User: The target is the 8-oxo-dGTP pyrophosphatase MutT (NUDIX family) from Micrococcales.

Target sequence: MTHAELADDLRGLLTTWPAPTAGQEALRVEYLAHLDAHEAATAKTGPPTHFTASCLVVDAGAEHVLLTLHPKVGRWLQFGGHLEKDDSSVAAGALREALEESGLTAATLQLRPGLAQLDRHALGSGFTRCTEHLDLRWIATAADGAEPVVSDESDDVAWWPVDALPEDMDDSLRSLVELAGRV

Starting minibinder: SREALAEFYWALYVEARREHYIWRRINKDAGGKDPVLKRIVEAAAQMIKYAKMKYFELTGDDDFR

Backbone model:
């Protein structure tokens, strides 16, 4: 898709998404307003506040999560990044980031239906162009025995038990892990 | 132009990432010990580093992840 087509996909996604909380509904409204105000907001090279897509990978029992150690942030995070022209949807961009960063194959990773969470966060002093990411988050289930392979753009990739998550994990990611355990 | 060159190196970075993913997976599935596959994976990794360096030189932007 072009970035204009990705913006249309994102608008449709946000318009129809039943936000699960008042806080998530407020973010949905903010995301739509930002998309209306900024024609290039799906692109990294657009406004410094722009949309990203990410994916939390869980095992089949949702007892472990696969996280990546982000070299700039210095924390264990879900996989994610900027939307790209070859993405067939925003959701496909989230899955692409999970595949590329984890080294898992499409045959071993299945995206759960539906957008799971929104998270708007300011970026730290380690970033030169990006000031805020308007993140859209999915959950995917990895097949049993799926073997990750760390990428050059990550310091590490590892499975974490959901009852022993990294101590510095932020509240939004903790909430996303909790959502992944429901059903 | 400077903008056109920056766009070229960004596209090279994206393509090199995809090649690195593909060959990293192939090397893993083959057992990780084939010296030819190891060299292909390393070449893709070096192309990522090169494209990032060139993009940064042109734009001052190093926000790749």
């Amino acid at each position: 898709m072009t970035h204009a087509e990705l913006a249309d996909d994102l608008r449709g996604l946000l318009t129809t998404w039943p936000a699960p909380t008042a806080g998530q509904e407020a973010l949905r409204v903010e995301y739509l307003a930002h998309l209306d105000a900024h024609e290039a907001a799906t692109a990294k090279t657009g406004p410094p506040t722009h949309f990203t897509a990410s994916c939390l990978v869980v095992d089949a029992g949702a007892e472990h999560v696969l996280l990546t150690l982000h070299p700039k942030v210095g924390r264990w995070l879900q996989f994610g990044g900027h939307l790209e022209k070859d993405d067939s949807s925003v959701a496909a961009g989230a899955l692409r980031e999970a595949l590329e960063e984890s080294g898992l194959t499409a045959a071993t990773l299945q995206l759960r239906p539906g957008l799971a969470q929104l998270d708007r966060h300011a970026l730290g002093s380690g970033f030169t162009r990006c000031t805020e990411h308007l993140d859209l988050r999915w959950i995917a289930t990895a097949a049993d025995g799926a073997e990750p392979v760390v990428s050059d753009e990550s310091d590490d990739v590892a499975w974490w038990p959901v009852d022993a998550l990294p101590e510095d994990m932020d509240d939004s990611l903790r909430s996303l892990v909790e959502l992944a355990g429901r059903v | 132009s400077r903008e056109a060159l920056a766009e070229f190196y960004w596209a090279l970075y994206v393509e090199a990432r995809r090649e690195h993913y593909i060959w990293r997976r192939i090397n893993k599935d083959a057992g990780g010990k084939d010296p030819v596959l190891k060299r292909i994976v390393e070449a893709a990794a070096q192309m990522i580093k090169y494209a990032k360096m060139k993009y940064f030189e042109l734009t001052g932007d190093d926000d790749f992840r």

Expert: All structures and binding effects discussed here are predicted by computation, not measured.

User: Round 1 changes the binder's Arg18 to Ile. What happens?

Expert: Computed binding is about the same, so the starting design remains the baseline. On helix 1, Arg18 forms salt bridges with target Glu84 and Asp86, while Ile only grazes target Glu100. Binder Trp10 picks up target Glu84 and binder Arg17 reaches target Glu97, which may compensate.

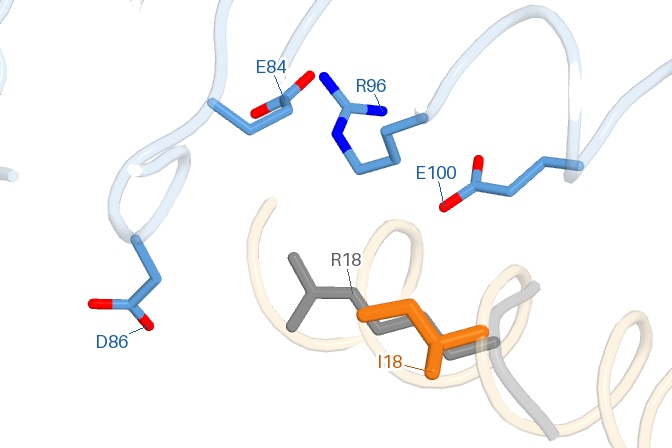
Arg18 to Ile near target Glu84, Asp86 and Glu100, with the old side chain gray, the new one orange and target residues blue. Here and below, any dashes link polar atoms that lie close in one sampled model; only those that persist from model to model count as bonds in the text.

User: What about His20 to Arg with Ile22 to Ala?

Expert: The pair ranks lower and is dropped. His20 rests against target Asp152, whereas Arg finds no lasting partner, and position 22, also on helix 1, has none either way. Binder Tyr13 and Arg17 also lose contacts with target Glu153. Either mutation could be responsible.

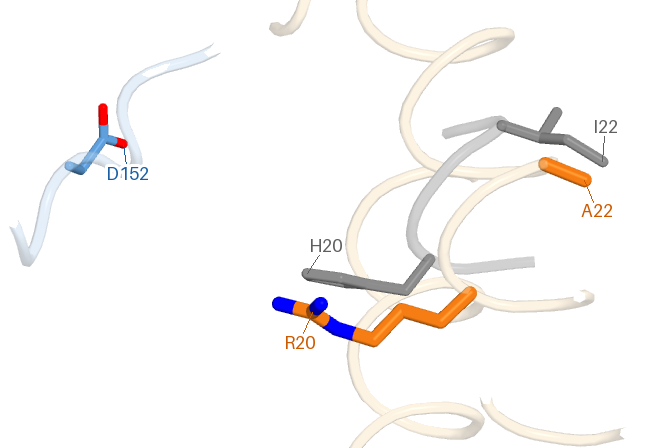
His20 to Arg and Ile22 to Ala, with target Asp152.

User: And Val14 to Arg?

Expert: The predicted effect is positive, making this the baseline. Like Val, Arg lies against target Glu84 from helix 1, but it adds a salt bridge to target Glu100. Binder Arg17 trades target Glu84 for Glu97. Pairing with this acidic patch probably outweighs the nearby positive charge of target Arg96.

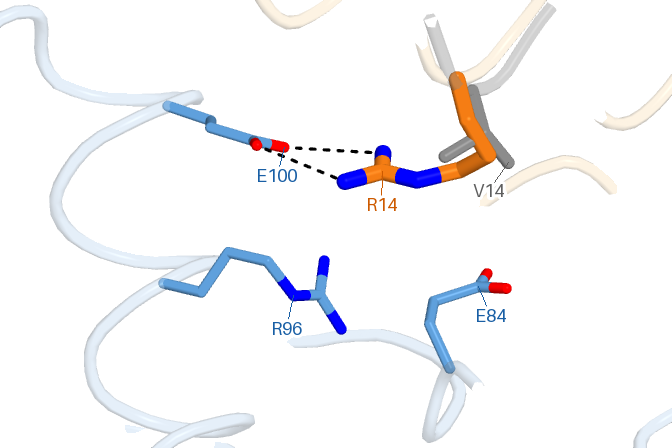
Val14 to Arg among target Glu84, Arg96 and Glu100.

User: Round 4 combines Trp10 to Tyr and Gln46 to Glu. How does it fare?

Expert: It ranks higher, and both mutations join the baseline. On helix 1, Tyr10 does what Trp does, touching target Lys44 and Glu84 and hydrogen bonding to the latter. Position 46, on helix 2, has no stable target contact before or after. The contacts don't explain the gain.

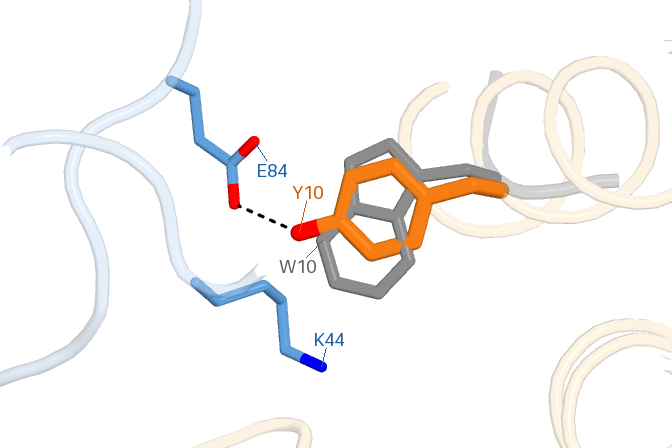
Trp10 to Tyr beside target Lys44 and Glu84.

User: What comes of Arg17 to Lys with His20 to Arg?

Expert: Computed binding goes down sharply, so the baseline stands. Arg17, on helix 1, bridges to target Glu97, Glu100, Glu101 and Glu153, while Lys keeps only Glu100 and Glu101. Arg20 merely brushes target Ser151 and Asp152, where His sits snugly. Arginine's broad charged head may span the glutamates better than lysine's amine, though this round doesn't isolate that effect.

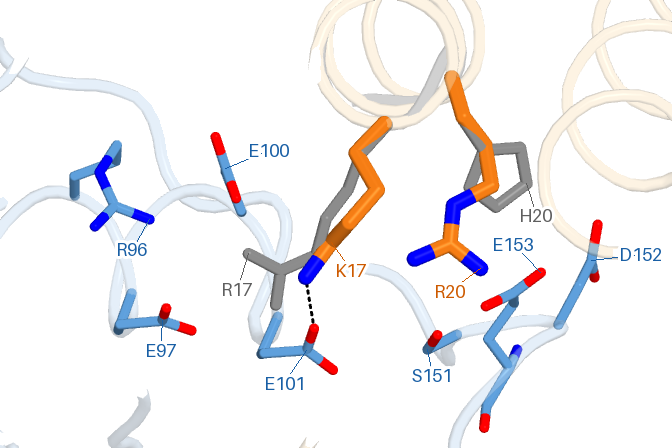
Arg17 to Lys and His20 to Arg, with target Glu97, Glu100, Glu101, Asp152 and Glu153.

User: How about Glu15 to Arg?

Expert: The predicted effect is neutral, and the mutation isn't kept. Neither side chain at this helix 1 position engages the target, probably why reversing the charge matters so little.

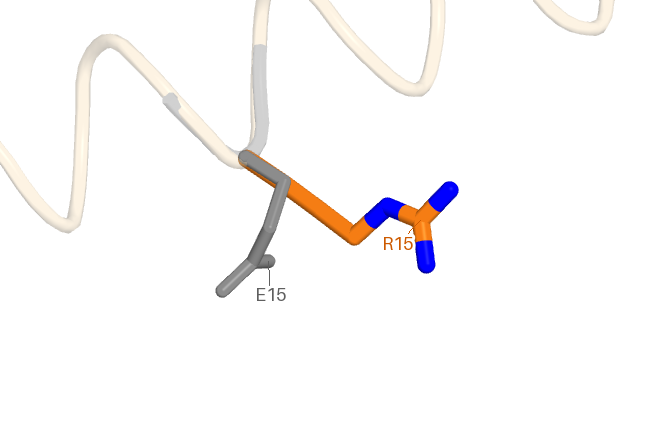
Glu15 to Arg, with no target residue near enough to draw.

User: Round 7 pairs Arg25 to Ala with Asp63 to Val. What follows?

Expert: It ranks far lower and is set aside. Arg25, on helix 1, hydrogen bonds to the target backbone at Gly103 and Glu147, which Ala cannot do. Asp63, in the binder's tail loop, pairs with target Lys72 and bonds to the backbone of target Thr128, Arg129 and Cys130. Val holds none of these, and the binder shifts. Both polar losses plausibly contribute.

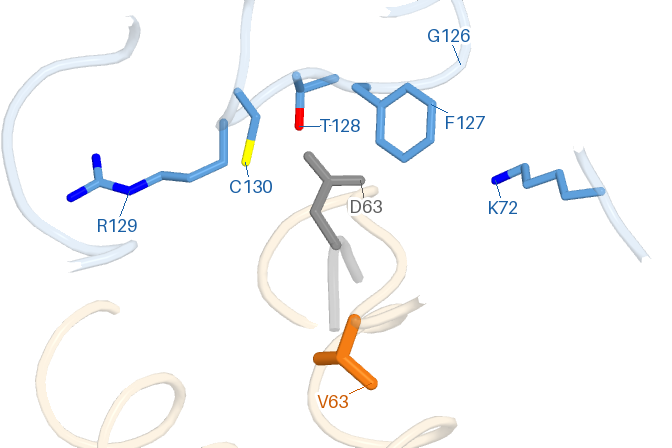
Asp63 to Val near target Lys72 and the loop from Gly126 to Cys130.

User: And Tyr10 to Thr with Arg17 to His?

Expert: Together they are predicted to diminish binding greatly, and neither is kept. The variant can't be placed reliably on the target, so its contacts are unknown. The shorter side chains may give up Tyr10's hold on target Lys44 and Glu84 and Arg17's salt bridges, but that is an inference.

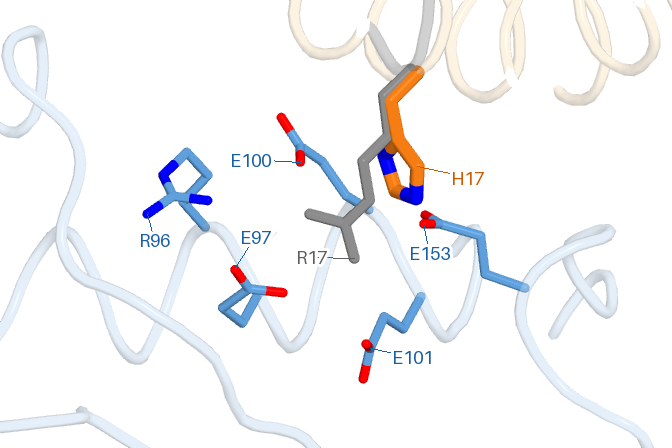
Arg17 to His, with the variant laid onto the earlier design's pose, near target Glu97, Glu100, Glu101 and Glu153.

User: What do Tyr13 to Ala and Tyr55 to Asp do?

Expert: Their predicted effect is negative, leaving the baseline as it is. On helix 1, Ala13 loses tyrosine's packing and hydrogen bond with target Glu153. On helix 2, Asp55 forms a salt bridge with target Lys44, which Tyr only skims. The binder moves, and its Arg17 also lets go of Glu153. The new bridge apparently doesn't offset the losses.

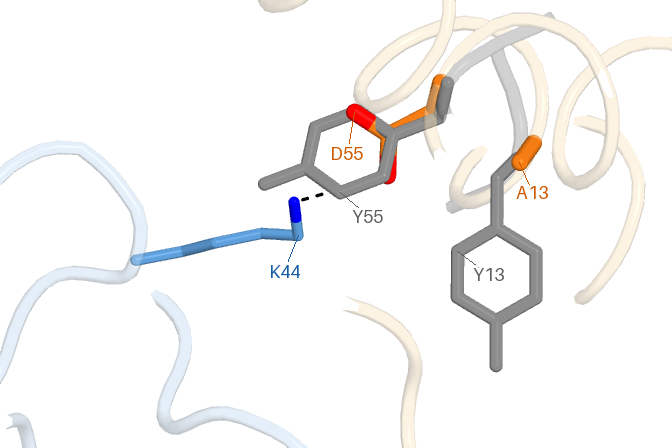
Tyr55 to Asp and Tyr13 to Ala, with target Lys44 and the old binder laid onto the new pose.

User: Round 10 is Tyr21 to Val. What is the result?

Expert: Computed binding goes down, so Tyr stays. From helix 1, it lies across target Leu99, Glu100 and Gly103 and hydrogen bonds to the backbone of target Leu104. Val retains only Glu100, and is probably too short to cover this surface.

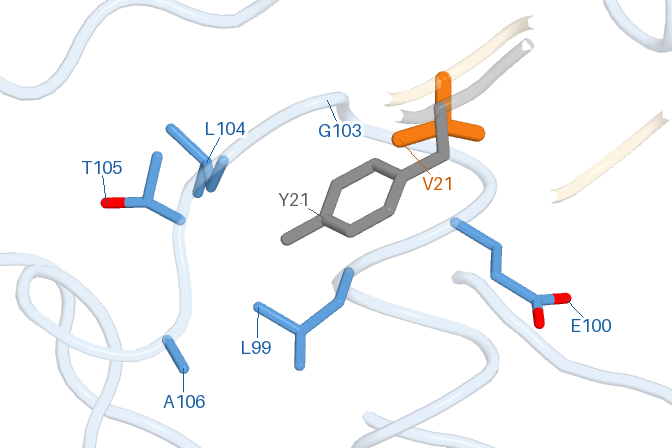
Tyr21 to Val against target Leu99, Glu100, Gly103 and Leu104.

User: And Tyr13 to Glu?

Expert: This ranks far lower and is discarded. Tyr13 leans on target Glu153 and hydrogen bonds to it, whereas Glu puts a negative charge beside it, likely causing repulsion. Binder Lys52 and Arg65 also lose their packing against that glutamate.

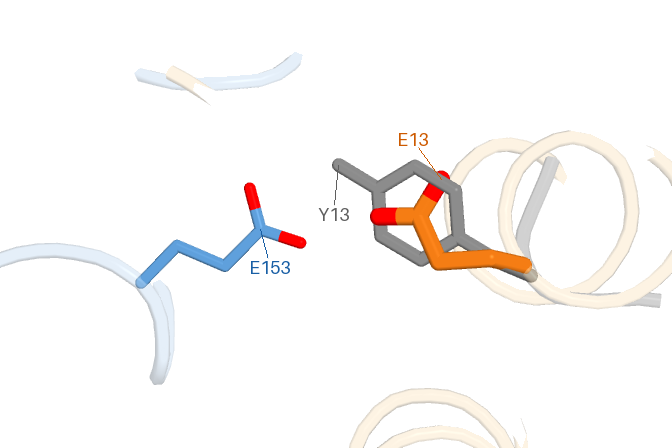
Tyr13 to Glu beside target Glu153.

User: What about Arg65 to Trp?

Expert: It ranks about level with the baseline and isn't adopted. At the tail's tip, Arg65 forms a salt bridge with target Glu101 and bonds to the backbone of target Glu153. Trp instead settles against target Thr68, His70 and Glu101, suggesting that the charge here is dispensable.

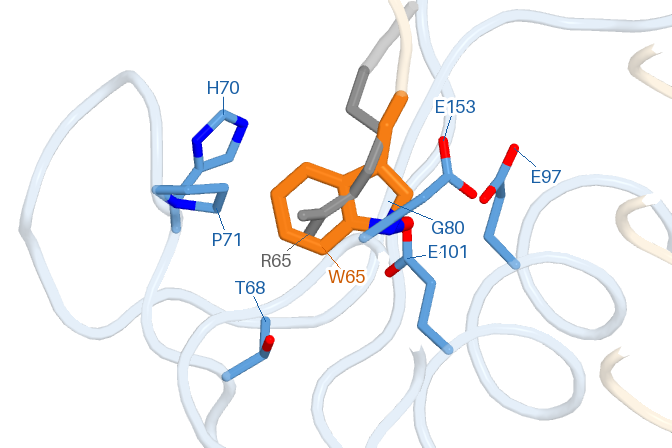
Arg65 to Trp near target Thr68, His70, Glu101 and Glu153.

User: Round 13 brings His20 to Asn and Arg65 to Ser. How do they do?

Expert: They are predicted to boost binding, and both enter the baseline. Asn20 only grazes target Ser151 and leaves Asp152, while Ser65 trades arginine's contacts for a light touch on target Gly80, Gly81 and His82. Elsewhere, binder Phe56, Asp61 and Asp62 gain contacts with target Thr128, Arg129 and Phe127, respectively. The tail may seat better, but neither mutation can be credited alone.

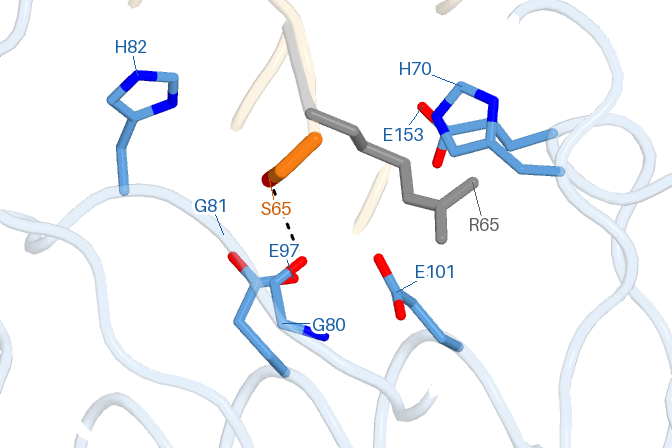
Arg65 to Ser near target Gly80, Gly81, His82, Glu101 and Glu153.

User: What happens with Tyr21 to His and Asp61 to Ser?

Expert: The predicted effect is strongly negative, so neither carries forward. His21 keeps tyrosine's partners and adds a bond to the backbone of target Leu99. In the tail, Ser61 replaces salt bridges to target Lys44 and Arg129 with a hydrogen bond to Lys44. The lost charge seems the likelier cause, though His21 may contribute.

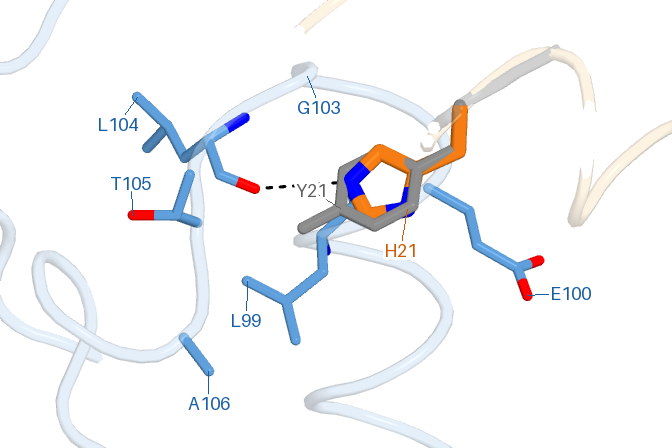
Tyr21 to His against target Leu99, Glu100, Gly103 and Leu104.

User: And Asp63 to Tyr?

Expert: It ranks lower, so Asp remains. In the current baseline, Asp63 hydrogen bonds to target His82 and His133. Tyr rests against target Leu123 and His133 without those bonds, and binder Phe56, Asp61 and Asp62 lose their newly gained contacts. The bulky ring may unsettle the tail.

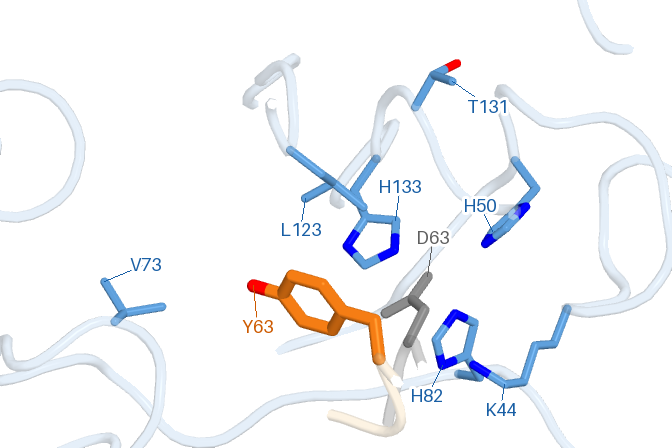
Asp63 to Tyr among target Lys44, His82, Leu123 and His133.

User: How about Arg25 to Gly with Asp61 to Tyr?

Expert: Computed binding goes down, and the baseline holds. Gly25 loses arginine's bonds to the target backbone at Gly103 and Glu147. Tyr61 touches and hydrogen bonds to target Arg129, but lacks the salt bridges to it and to target Lys44. Either loss could matter, and glycine may also loosen the helix.

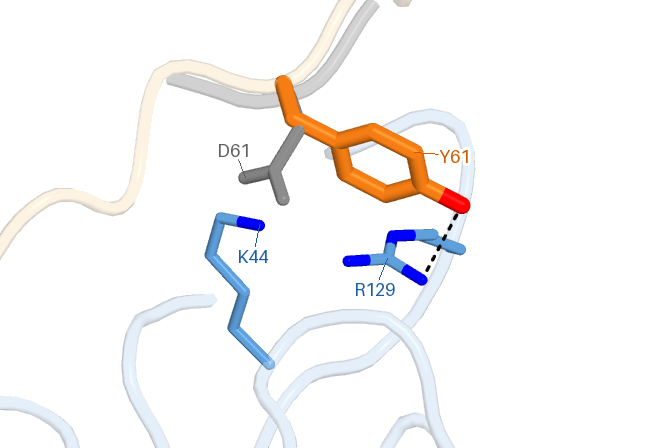
Asp61 to Tyr with target Lys44 and Arg129.

User: Which design ranks highest overall?

Expert: The round 13 design, which ranks far higher than the start and has a confidently predicted interface. It carries Trp10 to Tyr, Val14 to Arg, His20 to Asn, Gln46 to Glu and Arg65 to Ser.

Final sequence: SREALAEFYYALYREARRENYIWRRINKDAGGKDPVLKRIVEAAAEMIKYAKMKYFELTGDDDFS

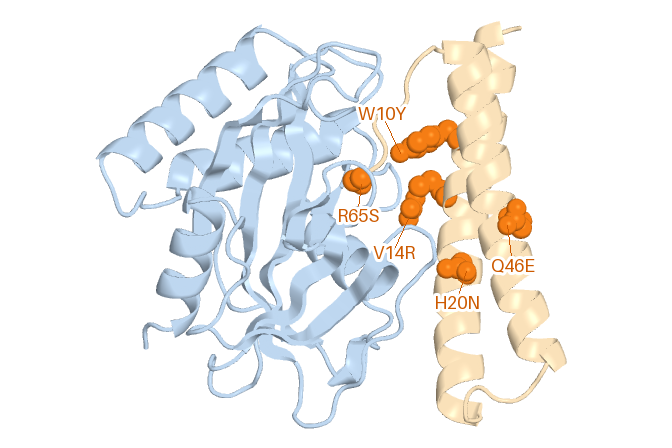
The final complex, with the target pale blue, the binder pale orange and side chains that differ from the start as orange spheres.

User: What does this target want from a binder?

Expert: The predictions favor arginines at binder positions 14 and 17, facing the target's glutamate cluster around Glu100. They also favor tyrosines that both pack and hydrogen bond: Tyr13 near target Glu153, and Tyr21 across target Leu99 to Leu104. An aromatic hydrogen bond donor at binder position 10 meets target Glu84, binder Arg24 and Arg25 reach the target backbone, and binder Lys28 and Lys52 pair with target Glu147 and Glu153.

In the tail, they favor aspartates at 61 to 63, facing target Lys44, Lys72, Arg129, His82 and His133, while position 65 can be small. Support for positions 10, 17, 25 and 61 comes from paired mutations, and that for 24, 28, 52 and 62 from contacts alone.

The predictions disfavor a negative charge at binder position 13, a short hydrophobic residue at 21 and a bulky ring at 63. Adding positive charge away from the interface, as at 15, brings no computed gain.